Interviewer: The target is a DUF721 domain-containing protein from Flavobacteriales: MNKPDLRGISEILKVFKDPFRDKNAYKLGLVQNAWIEILGNQAFQKVRKFSLKGETLYVKCDSNSLRHELSMQKTRLVNAIQVKLGEEVNISEIILN

The starting binder is a nanobody: QVQLQESGGGLVQPGGSLRLSCAASGLTDSILIMGWFRQAPGKEREFVAMIRLIIGSTDYADSVKGRFTISRDNGKNTVYLQMDSLKPEDTAVYYCAAASYGSGPDLLPEEVDSWGQGTQVTVSS

Predicted structure:
């Protein structure tokens, strides 16, 4: 199966829930899961890097067409990701590089 | 409220083709997936295909991969299911579905927010 599912990613994140580990990596894992559920695995495979600074998600993307398509729907994408994340992670904007 | 109306069902010979259409009205930005399920007599409703509405990525049940193609129009209000190389086991009522999210590579019936009324596809000689 070439498509990650929520259970597999969730199991990995549970292993990294030690309170003394880097919580930024945990939050990025939750964001990656939301991305895959909303946009699919193929779109995730075109992302070179996610990084989170404050409430801003930075997405470095190899595909000009994906970047363009997402830039036209940023508000819808941000809202959809935030709904999936609930109160655990706050994202107010996405920057597409 | 989202309303879904299917069309394009009918009787077709094995190896033939049909194209189903699902016209949606009242779509909100919170609806992120549209797709198709089917239900044969005496069986549970099963996932067939879905398309994710933000970028158009698709997923299919293994039983239809390579034979069925889900797509949408430029306005993103109509979803199609092109069904090629049809087999008798594809005989079913086909339902259009709309959902705000899914938890995996297929869509579960309980995740569906709105269903169409269904259109019959019969593959028989």
């Amino acid at each position: 199966m070439n498509k990650p599912d929520l259970r597999g990613i969730s199991e990995i994140l549970k292993v990294f829930k030690d309170p003394f580990r880097d919580k930024n990596a945990y939050k990025l894992g939750l964001v990656q899961n939301a991305w895959i559920e909303i946009l699919g695995n193929q779109a995730f495979q075109k992302v070179r890097k996610f990084s989170l600074k404050g409430e801003t998600l930075y997405v470095k993307c190899d595909s000009n067409s994906l970047r363009h398509e997402l830039s036209m729907q940023k508000t819808r994408l941000v809202n959809a990701i935030q709904v999936k994340l609930g109160e655990e992670v706050n994202i107010s904007e996405i920057i597409l590089n | 409220q989202v309303q879904l109306q299917e069309s394009g069902g009918g009787l077709v010979q094995p190896g033939g083709s049909l194209r189903l259409s699902c016209a949606a009205s009242g779509l909100t930005d919170s609806i992120l997936i549209m797709g198709w399920f089917r239900q044969a007599p005496g069986k549970e409703r099963e996932f067939v295909a879905m398309i994710r509405l933000i970028i158009g990525s698709t997923d299919y049940a293994d039983s239809v991969k390579g034979r069925f193609t889900i797509s949408r129009d430029n306005g993103k209000n109509t979803v199609y299911l092109q069904m090629d190389s049809l087999k008798p086991e594809d005989t079913a009522v086909y339902y259009c579905a709309a959902a705000s999210y899914g938890s995996g590579p297929d869509l579960l019936p309980e995740e569906v927010d709105s269903w169409g009324q269904g259109t019959q596809v019969t593959v028989s000689s």

Where do they meet?

Designer: On a mostly helical surface. Numbering each chain sequentially, the binder's CDR2 loop sets Ile54 and Ile55 against a hydrophobic patch around target Leu39, Leu70 and Leu77. CDR1 reaches target Arg76, and CDR3 reaches target Lys84. All structures and binding effects here are computed predictions, not experimental measurements.

Interviewer: Each step is compared with the best design so far, the parent sequence. What does I31Y do?

Designer: Ile31, in CDR1, hydrogen-bonds to target Arg76 through its backbone. The substitution is expected to be neutral, and the parent sequence stays. Tyrosine keeps the bond, which needs no particular side chain.

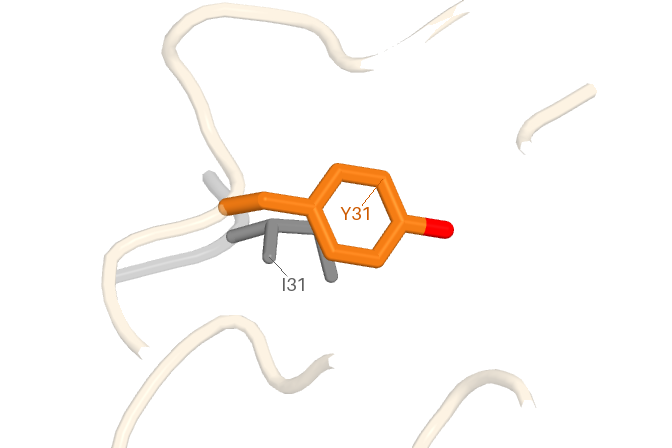
I31Y, with the old side chain gray and the new one orange; target residues, blue in close-ups, are too distant to appear here. These views use one predicted model apiece and draw its polar contacts as dashes; the text goes by what most predictions agree on, which may be fewer bonds.

Interviewer: What about T28L?

Designer: Thr28, also in CDR1, only grazes target Arg76. Leucine is expected to help and is carried forward. It has no lasting target contact, but the pose shifts: binder Arg52 gains a hydrogen bond to the backbone of target Ile38, and binder Tyr101 meets target Glu37 and Ile38, while binder Ser57 loses its bond to target Leu39. The benefit is probably indirect.

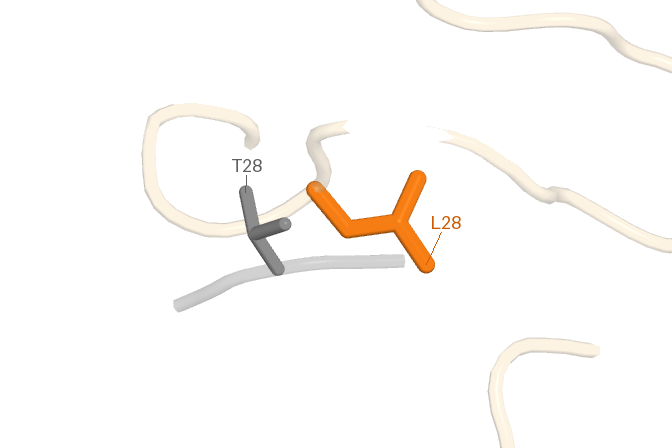
T28L, with no target residue near enough to draw.

Interviewer: And I54F?

Designer: Ile54 lies against target Leu39, Gln73, Arg76 and Leu77. This variant is expected to be a much weaker binder and is dropped. No reliable pose emerges; perhaps the larger ring cannot fit with its present neighbours.

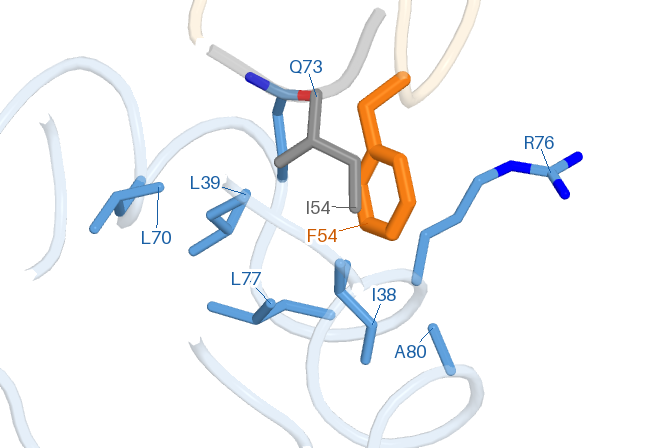
I54F among target Ile38, Leu39, Gln73, Arg76 and Leu77.

Interviewer: How does R52N fare?

Designer: Arg52, in CDR2, bonds to the backbone of target Ile38 and rests on Leu39. Asparagine is expected to hurt badly, so arginine stays. The binder's placement becomes uncertain, possibly because the short amide cannot reach that backbone.

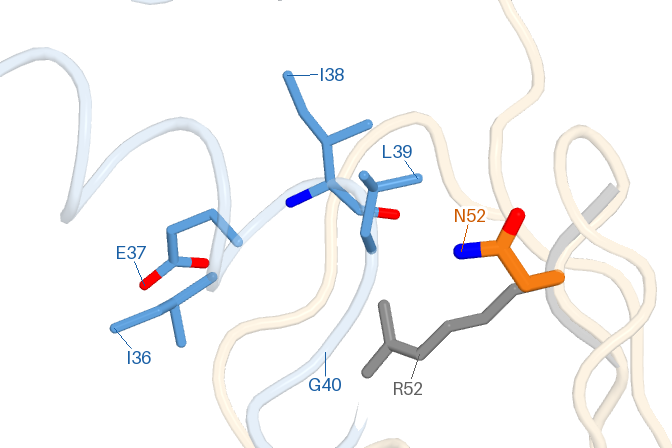
R52N laid onto the parent's pose, beside target Glu37, Ile38, Leu39 and Gly40.

Interviewer: What happens with L32P?

Designer: Leu32, in CDR1, contacts target Ile38 and Ala80. The variant is expected to be a far weaker binder and is set aside. It has no dependable pose. Proline is shorter and restricts the backbone, which may leave this patch poorly filled.

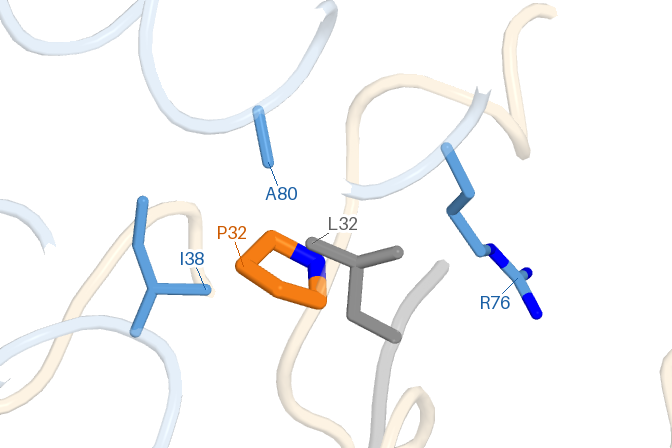
L32P near target Ile38, Arg76 and Ala80.

Interviewer: And I31L/L32V?

Designer: Binder Ile31 supplies the backbone bond to target Arg76, and binder Leu32 covers target Ile38 and Ala80. The pair is expected to hurt and is not kept. Leu31 only brushes Arg76, Val32 retains just Ile38, and CDR3 loses some packing. Valine may be too short here, though neither substitution can be blamed alone.

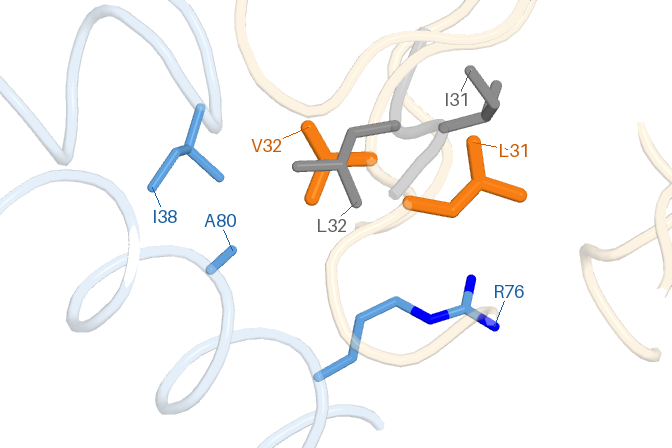
I31L/L32V with target Ile38, Arg76 and Ala80.

Interviewer: In CDR3, what does Y101G do?

Designer: Tyr101 leans on target Glu37, Ile38 and Lys84. Removing its ring is expected to help, and glycine enters the parent sequence. It makes little contact itself, but its neighbours gain backbone hydrogen bonds: Ser100 to target Lys84, and Gly102 to target Glu37. Binder Ser103 leaves target Ile36. Glycine's flexibility plausibly lets the main chain settle against the target.

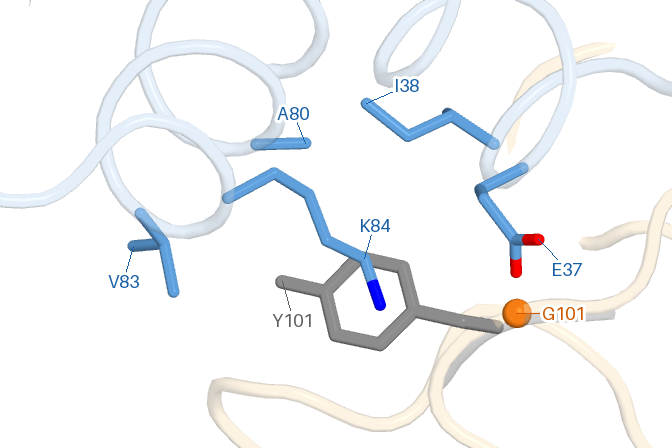
Y101G facing target Glu37, Ile38 and Lys84.

Interviewer: What about R52L?

Designer: Arg52 now rests on target Leu39 and Gly40. Leucine is expected to hurt severely and is rejected. No trustworthy pose results, suggesting that a hydrophobic side chain cannot replace arginine's reach and polar tip.

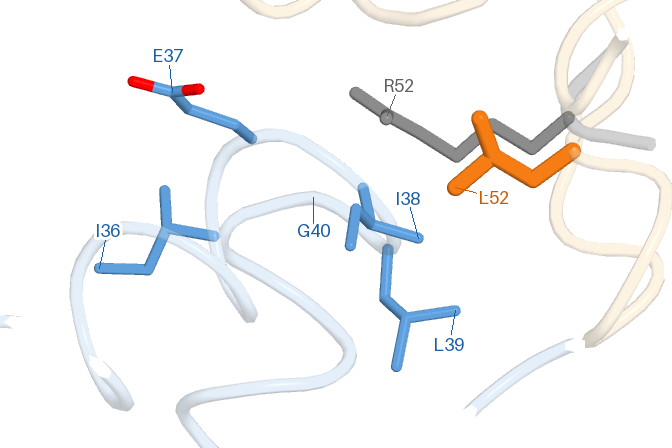
R52L beside target Glu37, Ile38, Leu39 and Gly40.

Interviewer: And I55R/P105Q?

Designer: Ile55 sits against target Leu39, Leu66 and Leu70, while CDR3's Pro105 has no stable contact. This is expected to be a much weaker binder, so neither substitution stays. The pose is unresolved. Putting a charge among leucines is a likely cause, but the two effects are not separated.

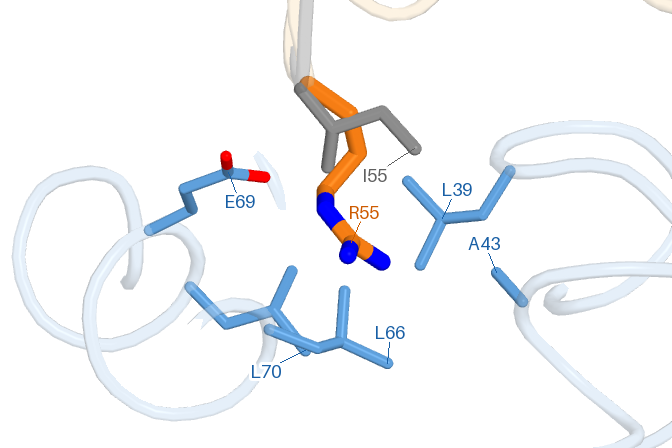
I55R laid onto the parent's pose, near target Leu39, Leu66, Glu69 and Leu70.

Interviewer: How does S100Y do?

Designer: Ser100, in CDR3, bonds to target Lys84 through its backbone. Tyrosine is expected to hurt, and serine stays. That bond survives, and binder Arg52 even gains one to the backbone of target Leu39, so the contacts do not explain the result.

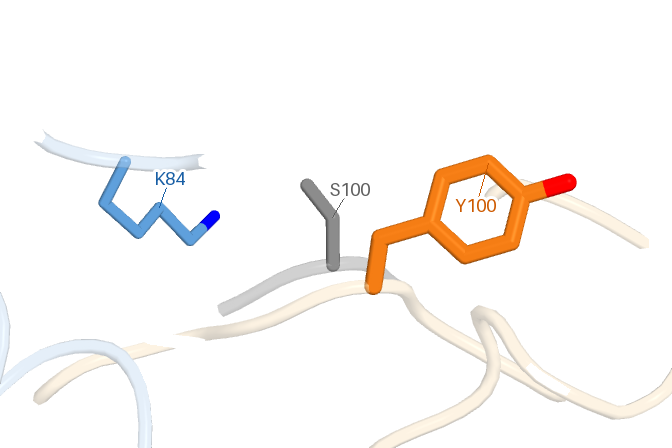
S100Y next to target Lys84.

Interviewer: And G101N?

Designer: Gly101 lightly touches target Glu37 and Lys84. With asparagine, the design is expected to be a far weaker binder, so glycine remains. Asn101 does contact Glu37 and hydrogen-bond to Lys84. Since tyrosine also trails glycine, the loop may prefer a shape that side chains hinder.

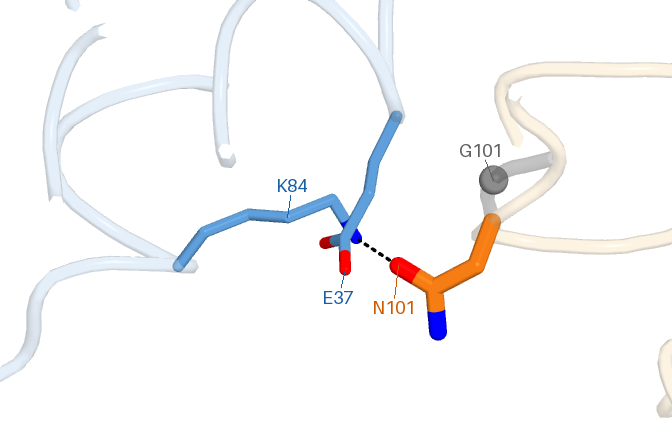
G101N with target Glu37 and Lys84.

Interviewer: What comes of R52Q/L53F?

Designer: In CDR2, Arg52 covers target Leu39 and Gly40, and Leu53 skims target Arg76. The pair is expected to hurt greatly and is discarded. It cannot be placed reliably. Losing arginine could suffice, given the other replacements there, but Phe53 may contribute.

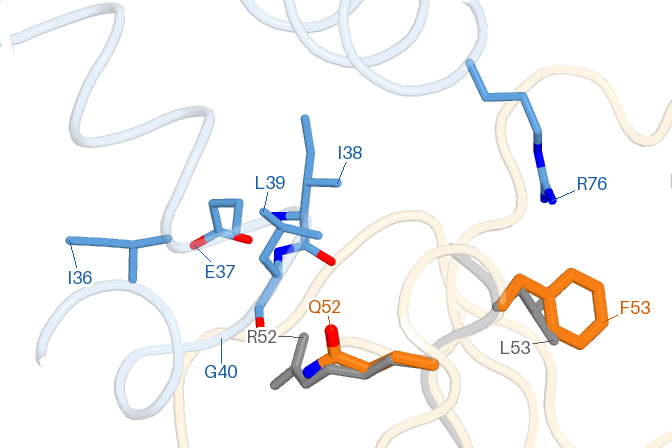
R52Q/L53F laid onto the parent's pose, with target Ile38, Leu39, Gly40 and Arg76.

Interviewer: What about S103R?

Designer: Ser103, in CDR3, shares a main-chain hydrogen bond with target Asn41. The variant is expected to be a stronger binder and becomes the parent sequence. Arginine keeps that bond, hydrogen-bonds to target Asn33, lies along Ile36 and Glu37, and forms a salt bridge with Glu37. Its length and charge probably outweigh the loss of binder Gly102's bond to that glutamate.

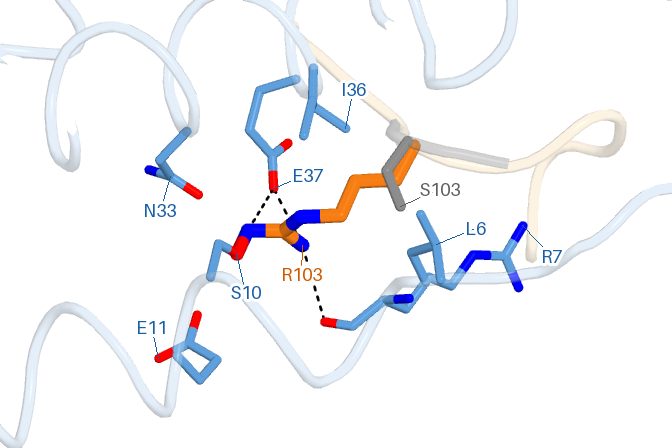
S103R, with the old binder laid onto the new pose, near target Asn33, Ile36 and Glu37.

Interviewer: And L108Q?

Designer: Leu108, further along CDR3, has no persistent target contact. Glutamine is expected to make little difference and is not adopted. It finds no regular partner either, which probably explains the indifference.

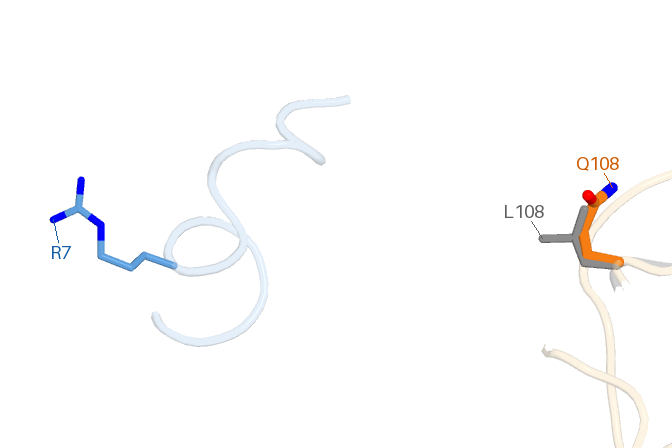
L108Q with target Arg7.

Interviewer: What does L32P/I54F do?

Designer: Binder Leu32 touches target Ile38 and Ala80, and binder Ile54 touches target Leu39, Gln73, Arg76 and Leu77. Together the substitutions are expected to help, and both are kept, although each alone is expected to hurt badly in an earlier parent sequence.

Pro32 holds Ile38 but gives up Ala80. Phe54 keeps isoleucine's partners, adds Ile38 and Ala80, and bonds to Gln73 through its backbone. Binder Arg52 gains a bond to the backbone of target Glu37, while binder Ile55, Ser100 and Arg103 lose some contact. Proline seems to vacate room that the ring fills, though the intervening Y101G and S103R may also matter.

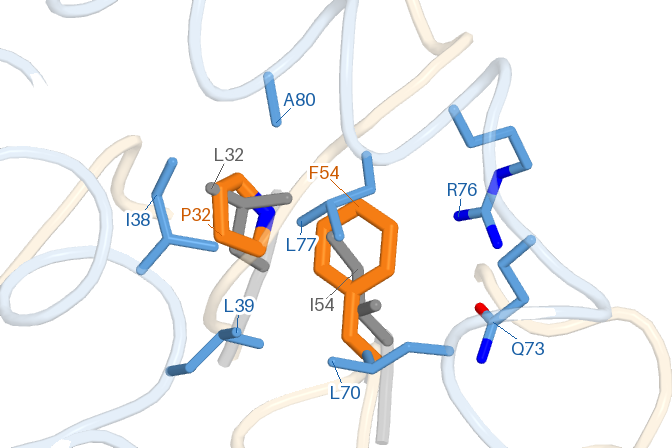
L32P/I54F against target Ile38, Leu39, Gln73, Arg76, Leu77 and Ala80.

Interviewer: And F54L?

Designer: Phe54 spans the target patch from Ile38 and Leu39 to Gln73, Arg76, Leu77 and Ala80. Leucine is expected to hurt, so phenylalanine stays. Leu54 loses Ile38 and Ala80, although binder Leu28 gains a backbone bond to target Arg76 and binder Ile55 regains target Leu70. With Pro32 present, the larger ring appears to fill the space better.

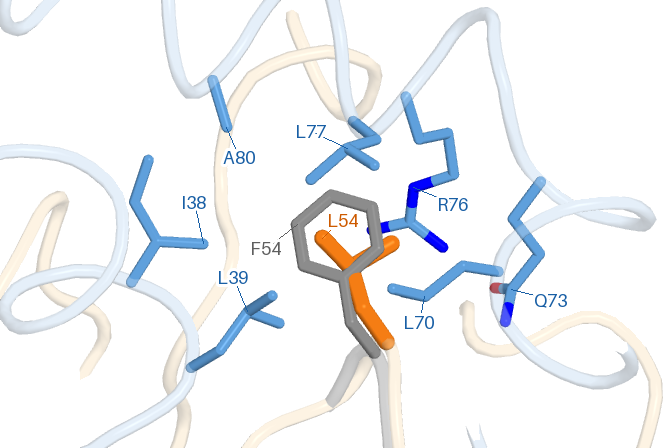
F54L among target Ile38, Leu39, Gln73, Arg76, Leu77 and Ala80.

Interviewer: Which design comes out best?

Designer: The one carrying T28L/L32P/I54F/Y101G/S103R. It is expected to be a much stronger binder than the start, with a confidently predicted interface: QVQLQESGGGLVQPGGSLRLSCAASGLLDSIPIMGWFRQAPGKEREFVAMIRLFIGSTDYADSVKGRFTISRDNGKNTVYLQMDSLKPEDTAVYYCAAASGGRGPDLLPEEVDSWGQGTQVTVSS

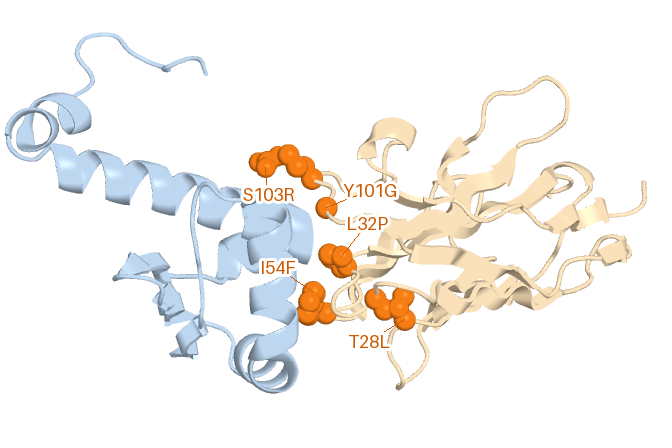
The whole final complex, with the target pale blue, the binder pale orange and side chains that differ from the start as orange spheres.

Interviewer: What does this target want from a binder?

Designer: The predictions favor a filled hydrophobic centre: binder Phe54 paired with Pro32 over target Ile38, and binder Ile55 on target Leu39. Around it they favor arginines, with Arg52 bonding to the backbone of target Glu37 and Ile38, and Arg103 reaching target Asn33 and Glu37. The binder's framework Arg72 also forms a salt bridge with target Glu69, though no step tests it. Glycine suits binder position 101, where neighbouring Gly102 bonds to the target backbone, and leucine at 28 seems to help indirectly.

They argue against replacing binder Arg52, putting tyrosine at 100, giving 101 a side chain, or introducing Pro32 or Phe54 without the other. Less certainly, they also favor keeping charge away from position 55.